Molecular recognition of HypC by a helical minibinder

HypC, here from Alphaproteobacteria, is a small protein involved in hydrogenase maturation. The site in this study combined its amino terminus, neighbouring strands and a largely nonpolar helical face bordered by charged residues.

Target sequence: MCMGIPMKVREVGFGYAVCDDRGAERIIDTMLVGEVKQDDWLLVFIDAAREVIAEEDALKIRDALKAVQLAMIGDGNLDHLFADLTNVAPAQSDK

Starting binder, 88 residues: SSYSYLEELFEAIGKNSKALQKFLENIVDNTDLDVKQFEKLIKAIKFLVKMYLRRIKKSGDEEEYESMKEEFKKFAKFADKLLEKYKQ

All structures and binding outcomes described here were computed, not measured. Mutations were made in the binder, and each mutant was built from and compared with the best design so far.

The first mutant was Y3W/Y5M/R55Y. Binder Tyr3 had no steady partner, Tyr5 touched target Met72, and Arg55 in helix 3 formed a salt bridge with target Glu51. In this binder, the mutations did not appreciably alter predicted binding. Tyr55 lost the bridge, but Trp3 reached target Ile5, Phe45 and Ile46, perhaps compensating with nonpolar contact.

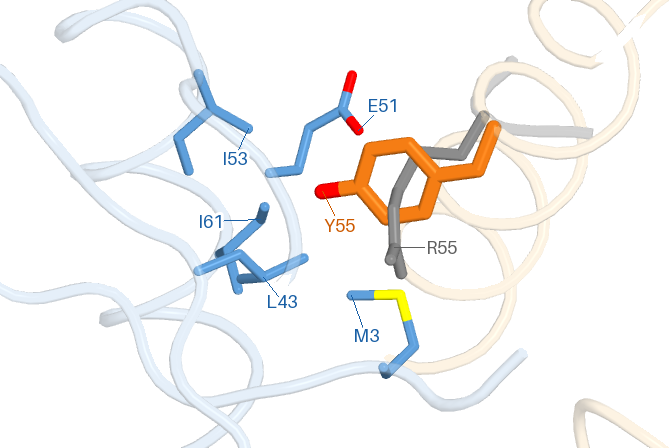
R55Y near target Leu43 and Glu51, with the old binder laid onto the new pose (old side chain gray, new orange, target blue). The close-ups each come from a single predicted structure, whose polar contacts are dashed; the discussion ignores those that don't recur across predictions.

L48K/M51L/E64K replaced binder Leu48, which lay on target Ala64 and Leu65; Met51, on target Asp57 and Ile61; and the peripheral Glu64. This variant was predicted to bind far less strongly than the start. No reliable pose emerged, plausibly because Lys48 brought charge to a nonpolar patch.

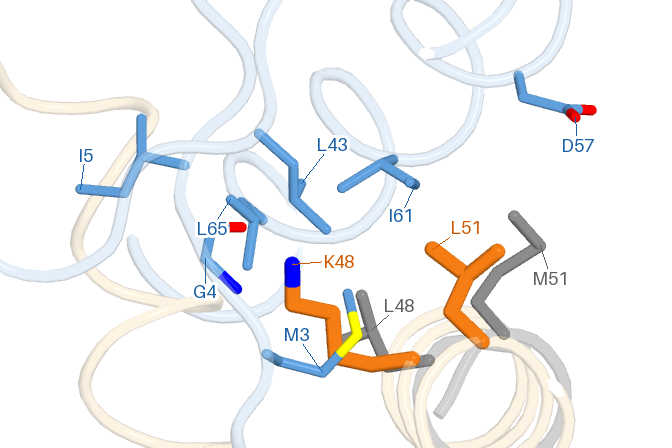
L48K/M51L laid onto the earlier pose, near target Ile61 and Leu65.

The binder was next altered by L6M/F10W/I27F. Its Leu6 had grazed the site, Phe10 had covered target Met3, Gly4, Ile5, Phe45 and Leu65, and Ile27 had met target Met72. Its modelled grip loosened. Trp10 lacked the contacts with target Gly4, Ile5 and Phe45, and the combined bulk may have forced the accompanying shift in pose.

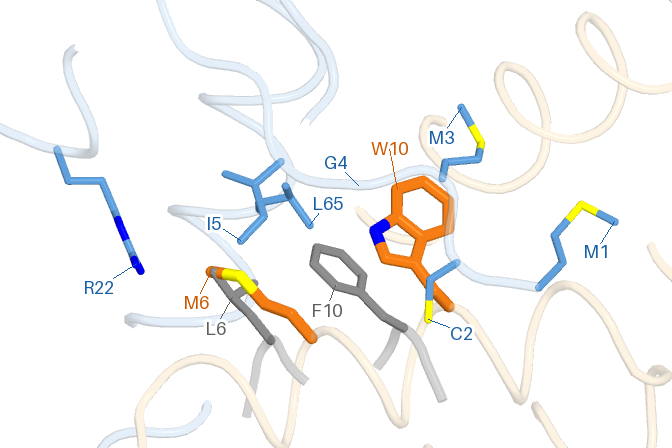
F10W/L6M near target Met3, Ile5 and Leu65.

In F23W/I45A/R54P, binder Phe23 and Arg54 had only brushed target Met72 and Asp57, respectively, while Ile45 had no steady contact. The prediction was a regression. None of the replacements engaged the target, and proline, lacking a backbone hydrogen-bond donor, may have disturbed helix 3.

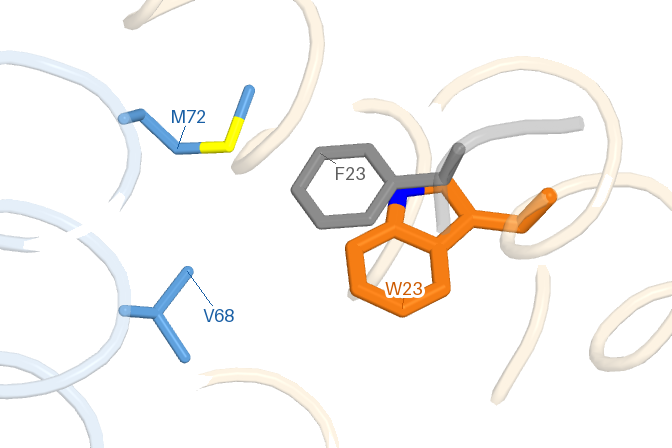
F23W near target Val68 and Met72.

T31V/D32E/L48M changed binder Thr31, a loop residue against target Asp75, its free neighbour Asp32, and Leu48 on the target helix. This sequence was computed to bind more loosely. Val31 met target Met72 and Met48 kept leucine's partners, so the contacts did not explain the loss.

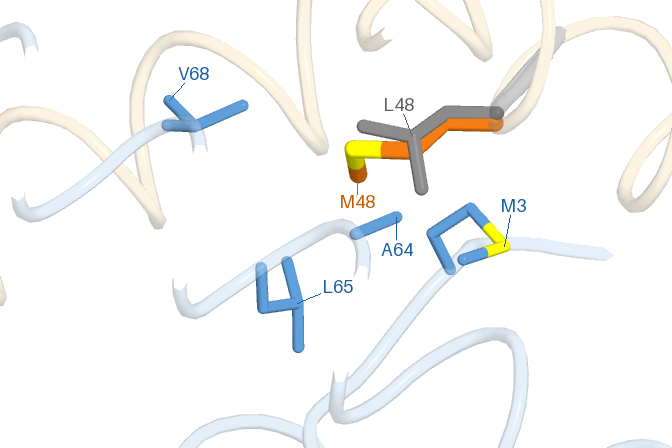
L48M near target Ala64 and Leu65, with the old binder laid onto the new pose.

F10W/M51W/Y52M revisited binder Phe10 and Met51 and replaced Tyr52, which hydrogen-bonded to the backbone of target Met1. The mutations left predicted binding about the same. Trp10 bonded to the backbone of target Gly4 and Trp51 reached target Met3 and Leu43, possibly offsetting the lost tyrosine bond.

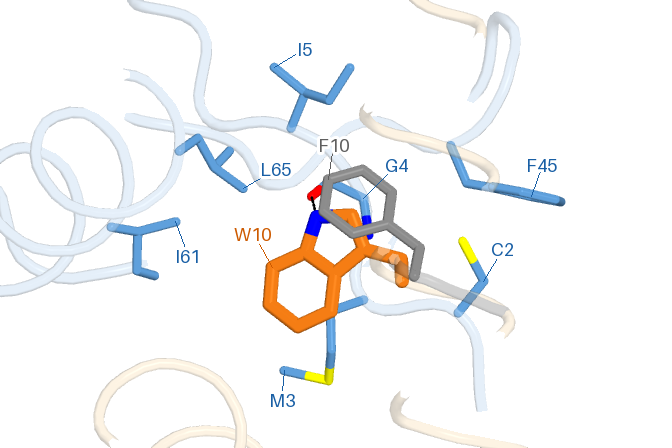
F10W near target Met3, Gly4 and Leu65.

Y5W/L6I/D34S changed binder Tyr5, which rested on target Met72, its lightly engaged helix 1 neighbour Leu6, and the free loop residue Asp34. The variant was predicted to bind more strongly and became the best design so far. Trp5 spread across target Leu65, Val68, Gln69 and Met72, while Ile6 met target Ile5. The broad indole plausibly suited this helical face, although its contribution was not isolated.

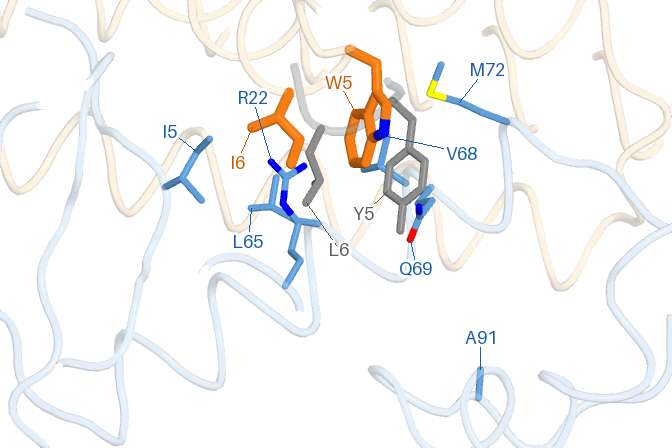
Y5W/L6I near target Ile5, Val68, Gln69 and Met72.

That binder was altered by G14E/D32N/R54K, at positions where only Arg54 had grazed the target, at Asp57. Its predicted grip stayed much as it was. Binder Glu14 gained a hydrogen bond to the backbone of target Cys2, perhaps repaying little more than the cost of shedding water.

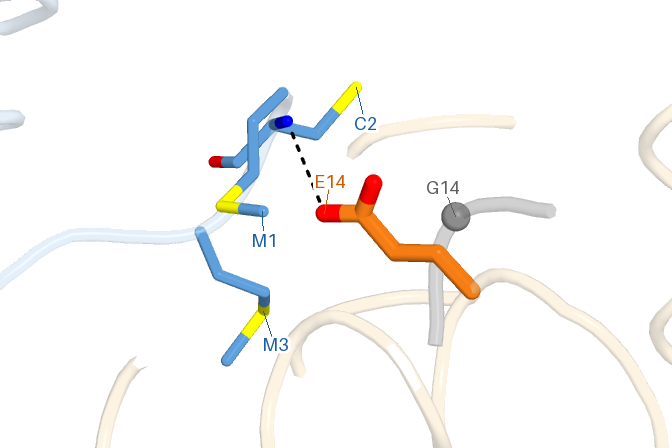
G14E near target Met1, Cys2 and Met3.

Before T31E/K40R/S59A, binder Thr31 lay on target Met72, Lys40 skimmed target Ala67 and Thr86, and Ser59 was unengaged. The computed result was a step back. Arg40 reached target Phe82, but Glu31 left target Met72, and binder Lys58 lost a salt bridge to target Glu51. Either loss could have mattered.

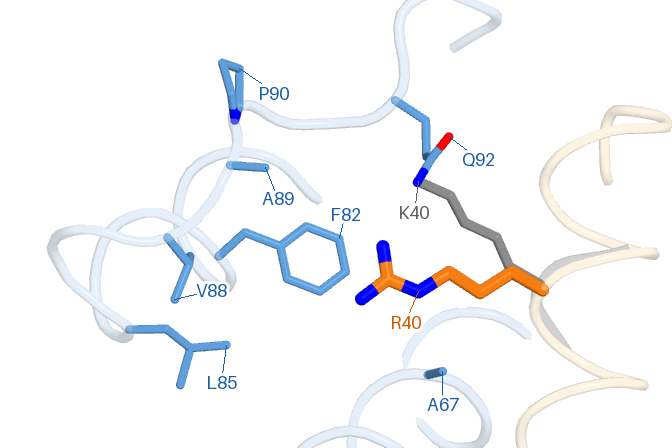
K40R near target Ala67 and Phe82.

I27V/E39I/F47W replaced binder Ile27, on target Ala71 and Met72; the unengaged Glu39; and Phe47, on target Lys60 and Ile61. The sequence was predicted to bind much more loosely. Val27 lost target Ala71 and Trp47 moved to target Asp63 and Ala64 as the pose shifted, suggesting that the larger ring fitted poorly between the helices.

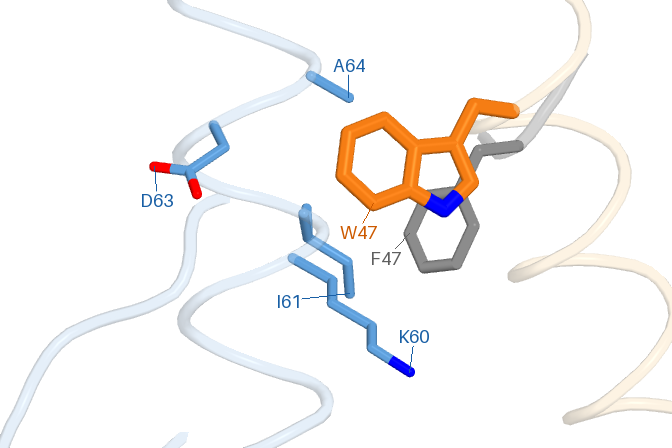
F47W near target Lys60, Asp63 and Ala64.

E7T/F47I/R54K changed the same binder phenylalanine, the free Glu7, and Arg54 beside target Asp57. The mutations boosted predicted binding and were carried forward. Ile47 settled on target Ala64, Thr7 grazed target Phe45, and Lys54 formed a salt bridge with target Asp57. R54K had made no such bridge earlier, so the pairing probably depended on the shifted pose.

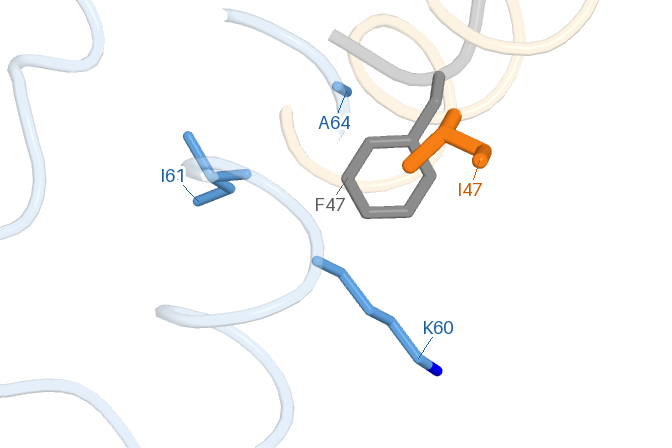
F47I near target Lys60, Ile61 and Ala64.

W5I/L9W/R55L replaced binder Trp5 and Leu9, both on target Val68, and Arg55, paired with target Glu51. In the model, this variant bound far less strongly than the best design so far. Trp9 reached target Met72, but Ile5 made no lasting contact and Leu55 could not form the bridge. Losing both anchors together was a likely cause.

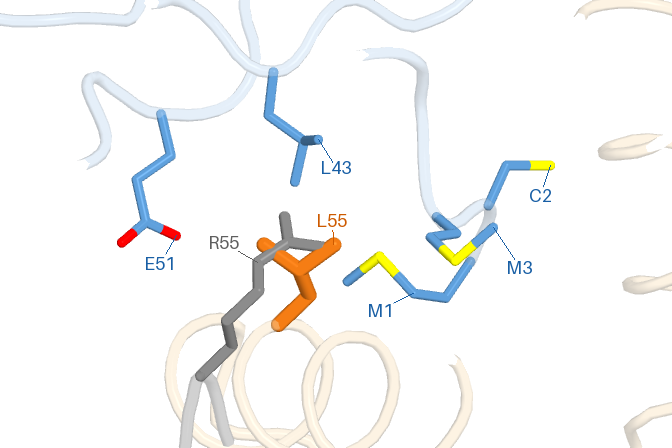
R55L near target Met3, Leu43 and Glu51.

The binder was then altered by I27V/L33I/L48E. Its Ile27 and Leu33 had touched target Ala71, and Leu48 had sat among target Ile61, Ala64 and Leu65. Its predicted grip loosened sharply, leaving no dependable pose. As with lysine, the cost of burying charge at position 48 offered an explanation.

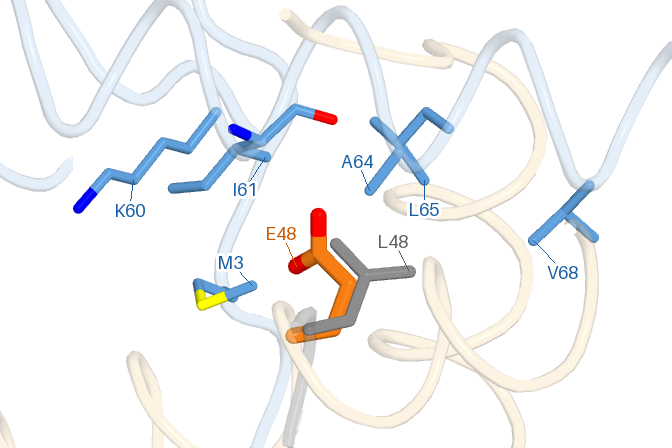
L48E laid onto the earlier pose, near target Ile61, Ala64 and Leu65.

S2W/I6W/A44Y enlarged the binder's free Ser2; Ile6, on target Ile5 and Leu65; and Ala44, on target Ala64. The prediction was a large regression. Trp2 met target Arg22, while Trp6 and Tyr44 both reached target Val68, which binder Leu9 lost. The rings may have crowded a closely fitted surface.

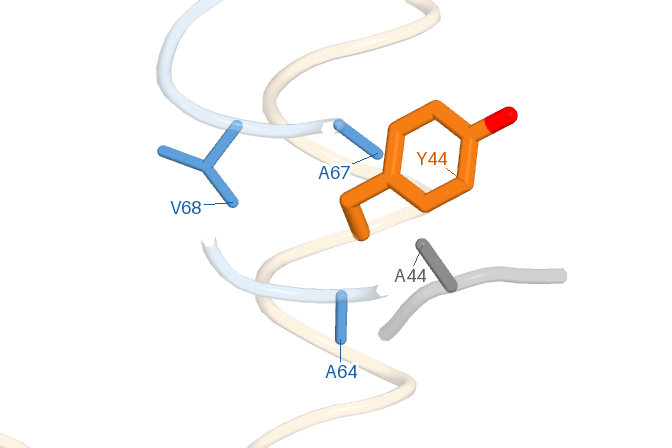
A44Y near target Ala64, Ala67 and Val68.

L9F/F23N/M51F changed binder Leu9 and Phe23, both against target Val68, and Met51, which spanned target Met3, Asp57, Lys60 and Ile61. The sequence was computed to bind far more loosely. Phe9 kept its partner, but Asn23 disengaged and Phe51 traded target Met3 and Lys60 for Leu43. Polar asparagine may also have weakened the binder's own packing.

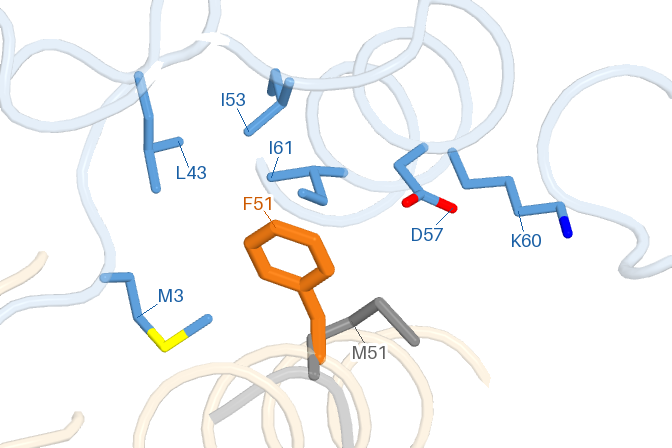
M51F near target Leu43, Asp57 and Ile61.

F10W/L48A/R55K altered binder Phe10 at the target's amino terminus, Leu48 on its helix and Arg55 at its Glu51. The mutations made little difference to predicted binding. Ala48 nearly lost contact, but Lys55 preserved the salt bridge and Trp10 added a hydrogen bond to target Gly4 and contact with target Ile61, possibly compensating.

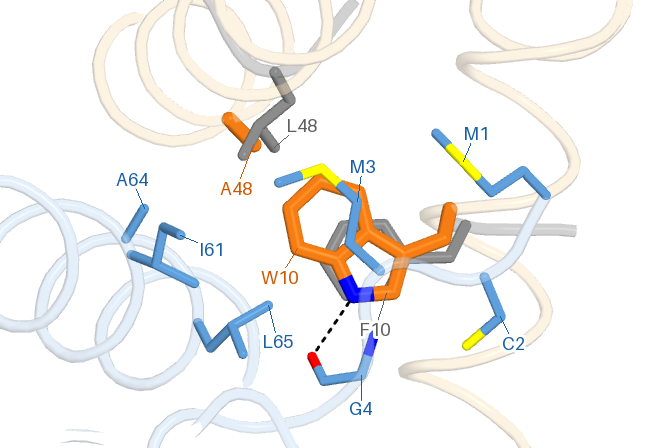
F10W/L48A near target Gly4, Ile61 and Ala64.

T31Y/L48A/Y52R combined the same truncation with changes to binder Thr31, on target Met72, and Tyr52, on target Met1. This variant was expected to bind far less strongly and could not be placed reliably. With no contacts to inspect, the cause remained uncertain, though alanine may have gone uncompensated here.

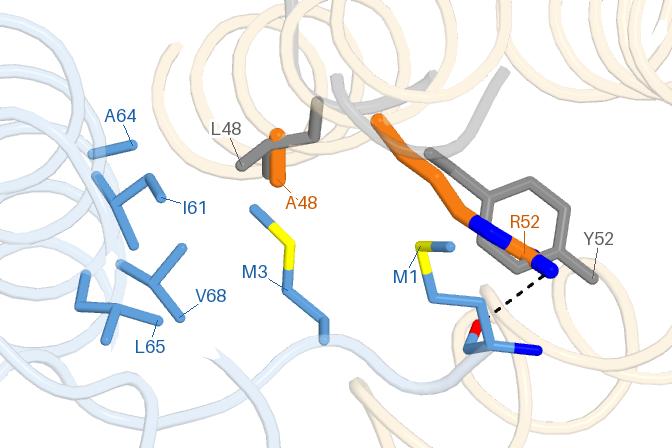
L48A/Y52R with target Met1, Ala64 and Leu65.

The binder's amino terminus was altered by S2M/Y3P/T7M. Its Ser2 had been free, Tyr3 had touched target Ile5 and hydrogen-bonded to target Asp21 and Arg26, and Thr7 had grazed target Phe45. The modelled grip tightened, and the mutations were kept. Met2 covered target Ile5, Phase45 and Ile46, Met7 joined it on target Ile46, and Pro3 made only glancing contact. Flexible nonpolar packing apparently outweighed the lost hydrogen bonds.

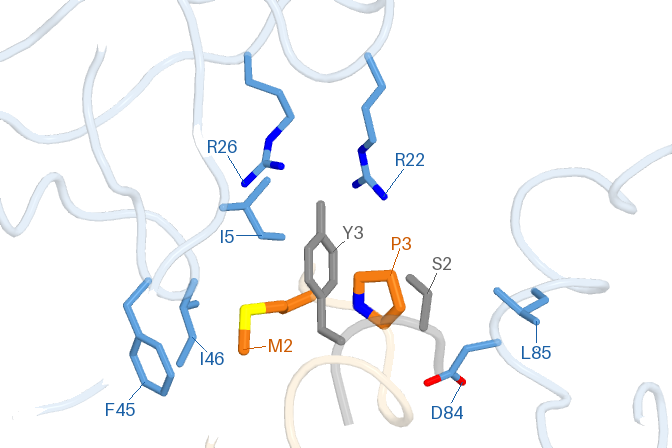
Y3P/S2M near target Ile5, Phe45 and Ile46.

G14E/D32N/S67K changed binder residues with no steady target contact. The prediction was essentially no change from the best design so far. Glu14 bonded to the backbone of target Cys2 and Met3, but binder Tyr52 lost its hold on target Met1, suggesting an even exchange.

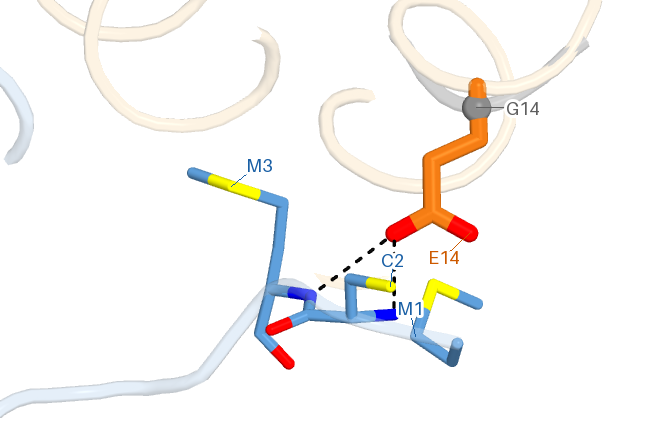
G14E beside target Met1, Cys2 and Met3.

The best design overall carried S2M/Y3P/Y5W/L6I/E7M/D34S/F47I/R54K. It was predicted to bind far better than the start, through a confidently modelled interface.

Final sequence: SMPSWIMELFEAIGKNSKALQKFLENIVDNTDLSVKQFEKLIKAIKILVKMYLKRIKKSGDEEEYESMKEEFKKFAKFADKLLEKYKQ

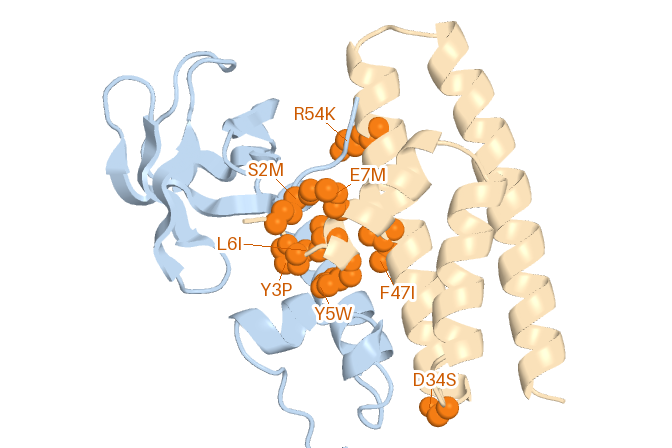
The final complex, with the target pale blue, the binder pale orange and side chains that differ from the start as orange spheres.

Taken together, the predictions favored a broad nonpolar face with charge at its edge, although grouped mutations left individual contributions uncertain. On the binder, this meant methionines at 2 and 7 and isoleucine at 6 for the target's Ile5, Phe45 and Ile46 patch, tryptophan at 5 across target Val68 and Met72, and an aromatic ring at 10 beside target Met3. Along helix 3, they favored small Ala44 and aliphatic Ile47, Leu48 and Met51 against the target helix, Tyr52 at the target's amino terminus, and positive side chains at 54 and 55 for target Asp57 and Glu51. They disfavored mutants that put charge at binder position 48, proline within helix 3, tyrosine at 44 or tryptophan at 47, or that reduced nonpolar coverage at 5, 23 or 27.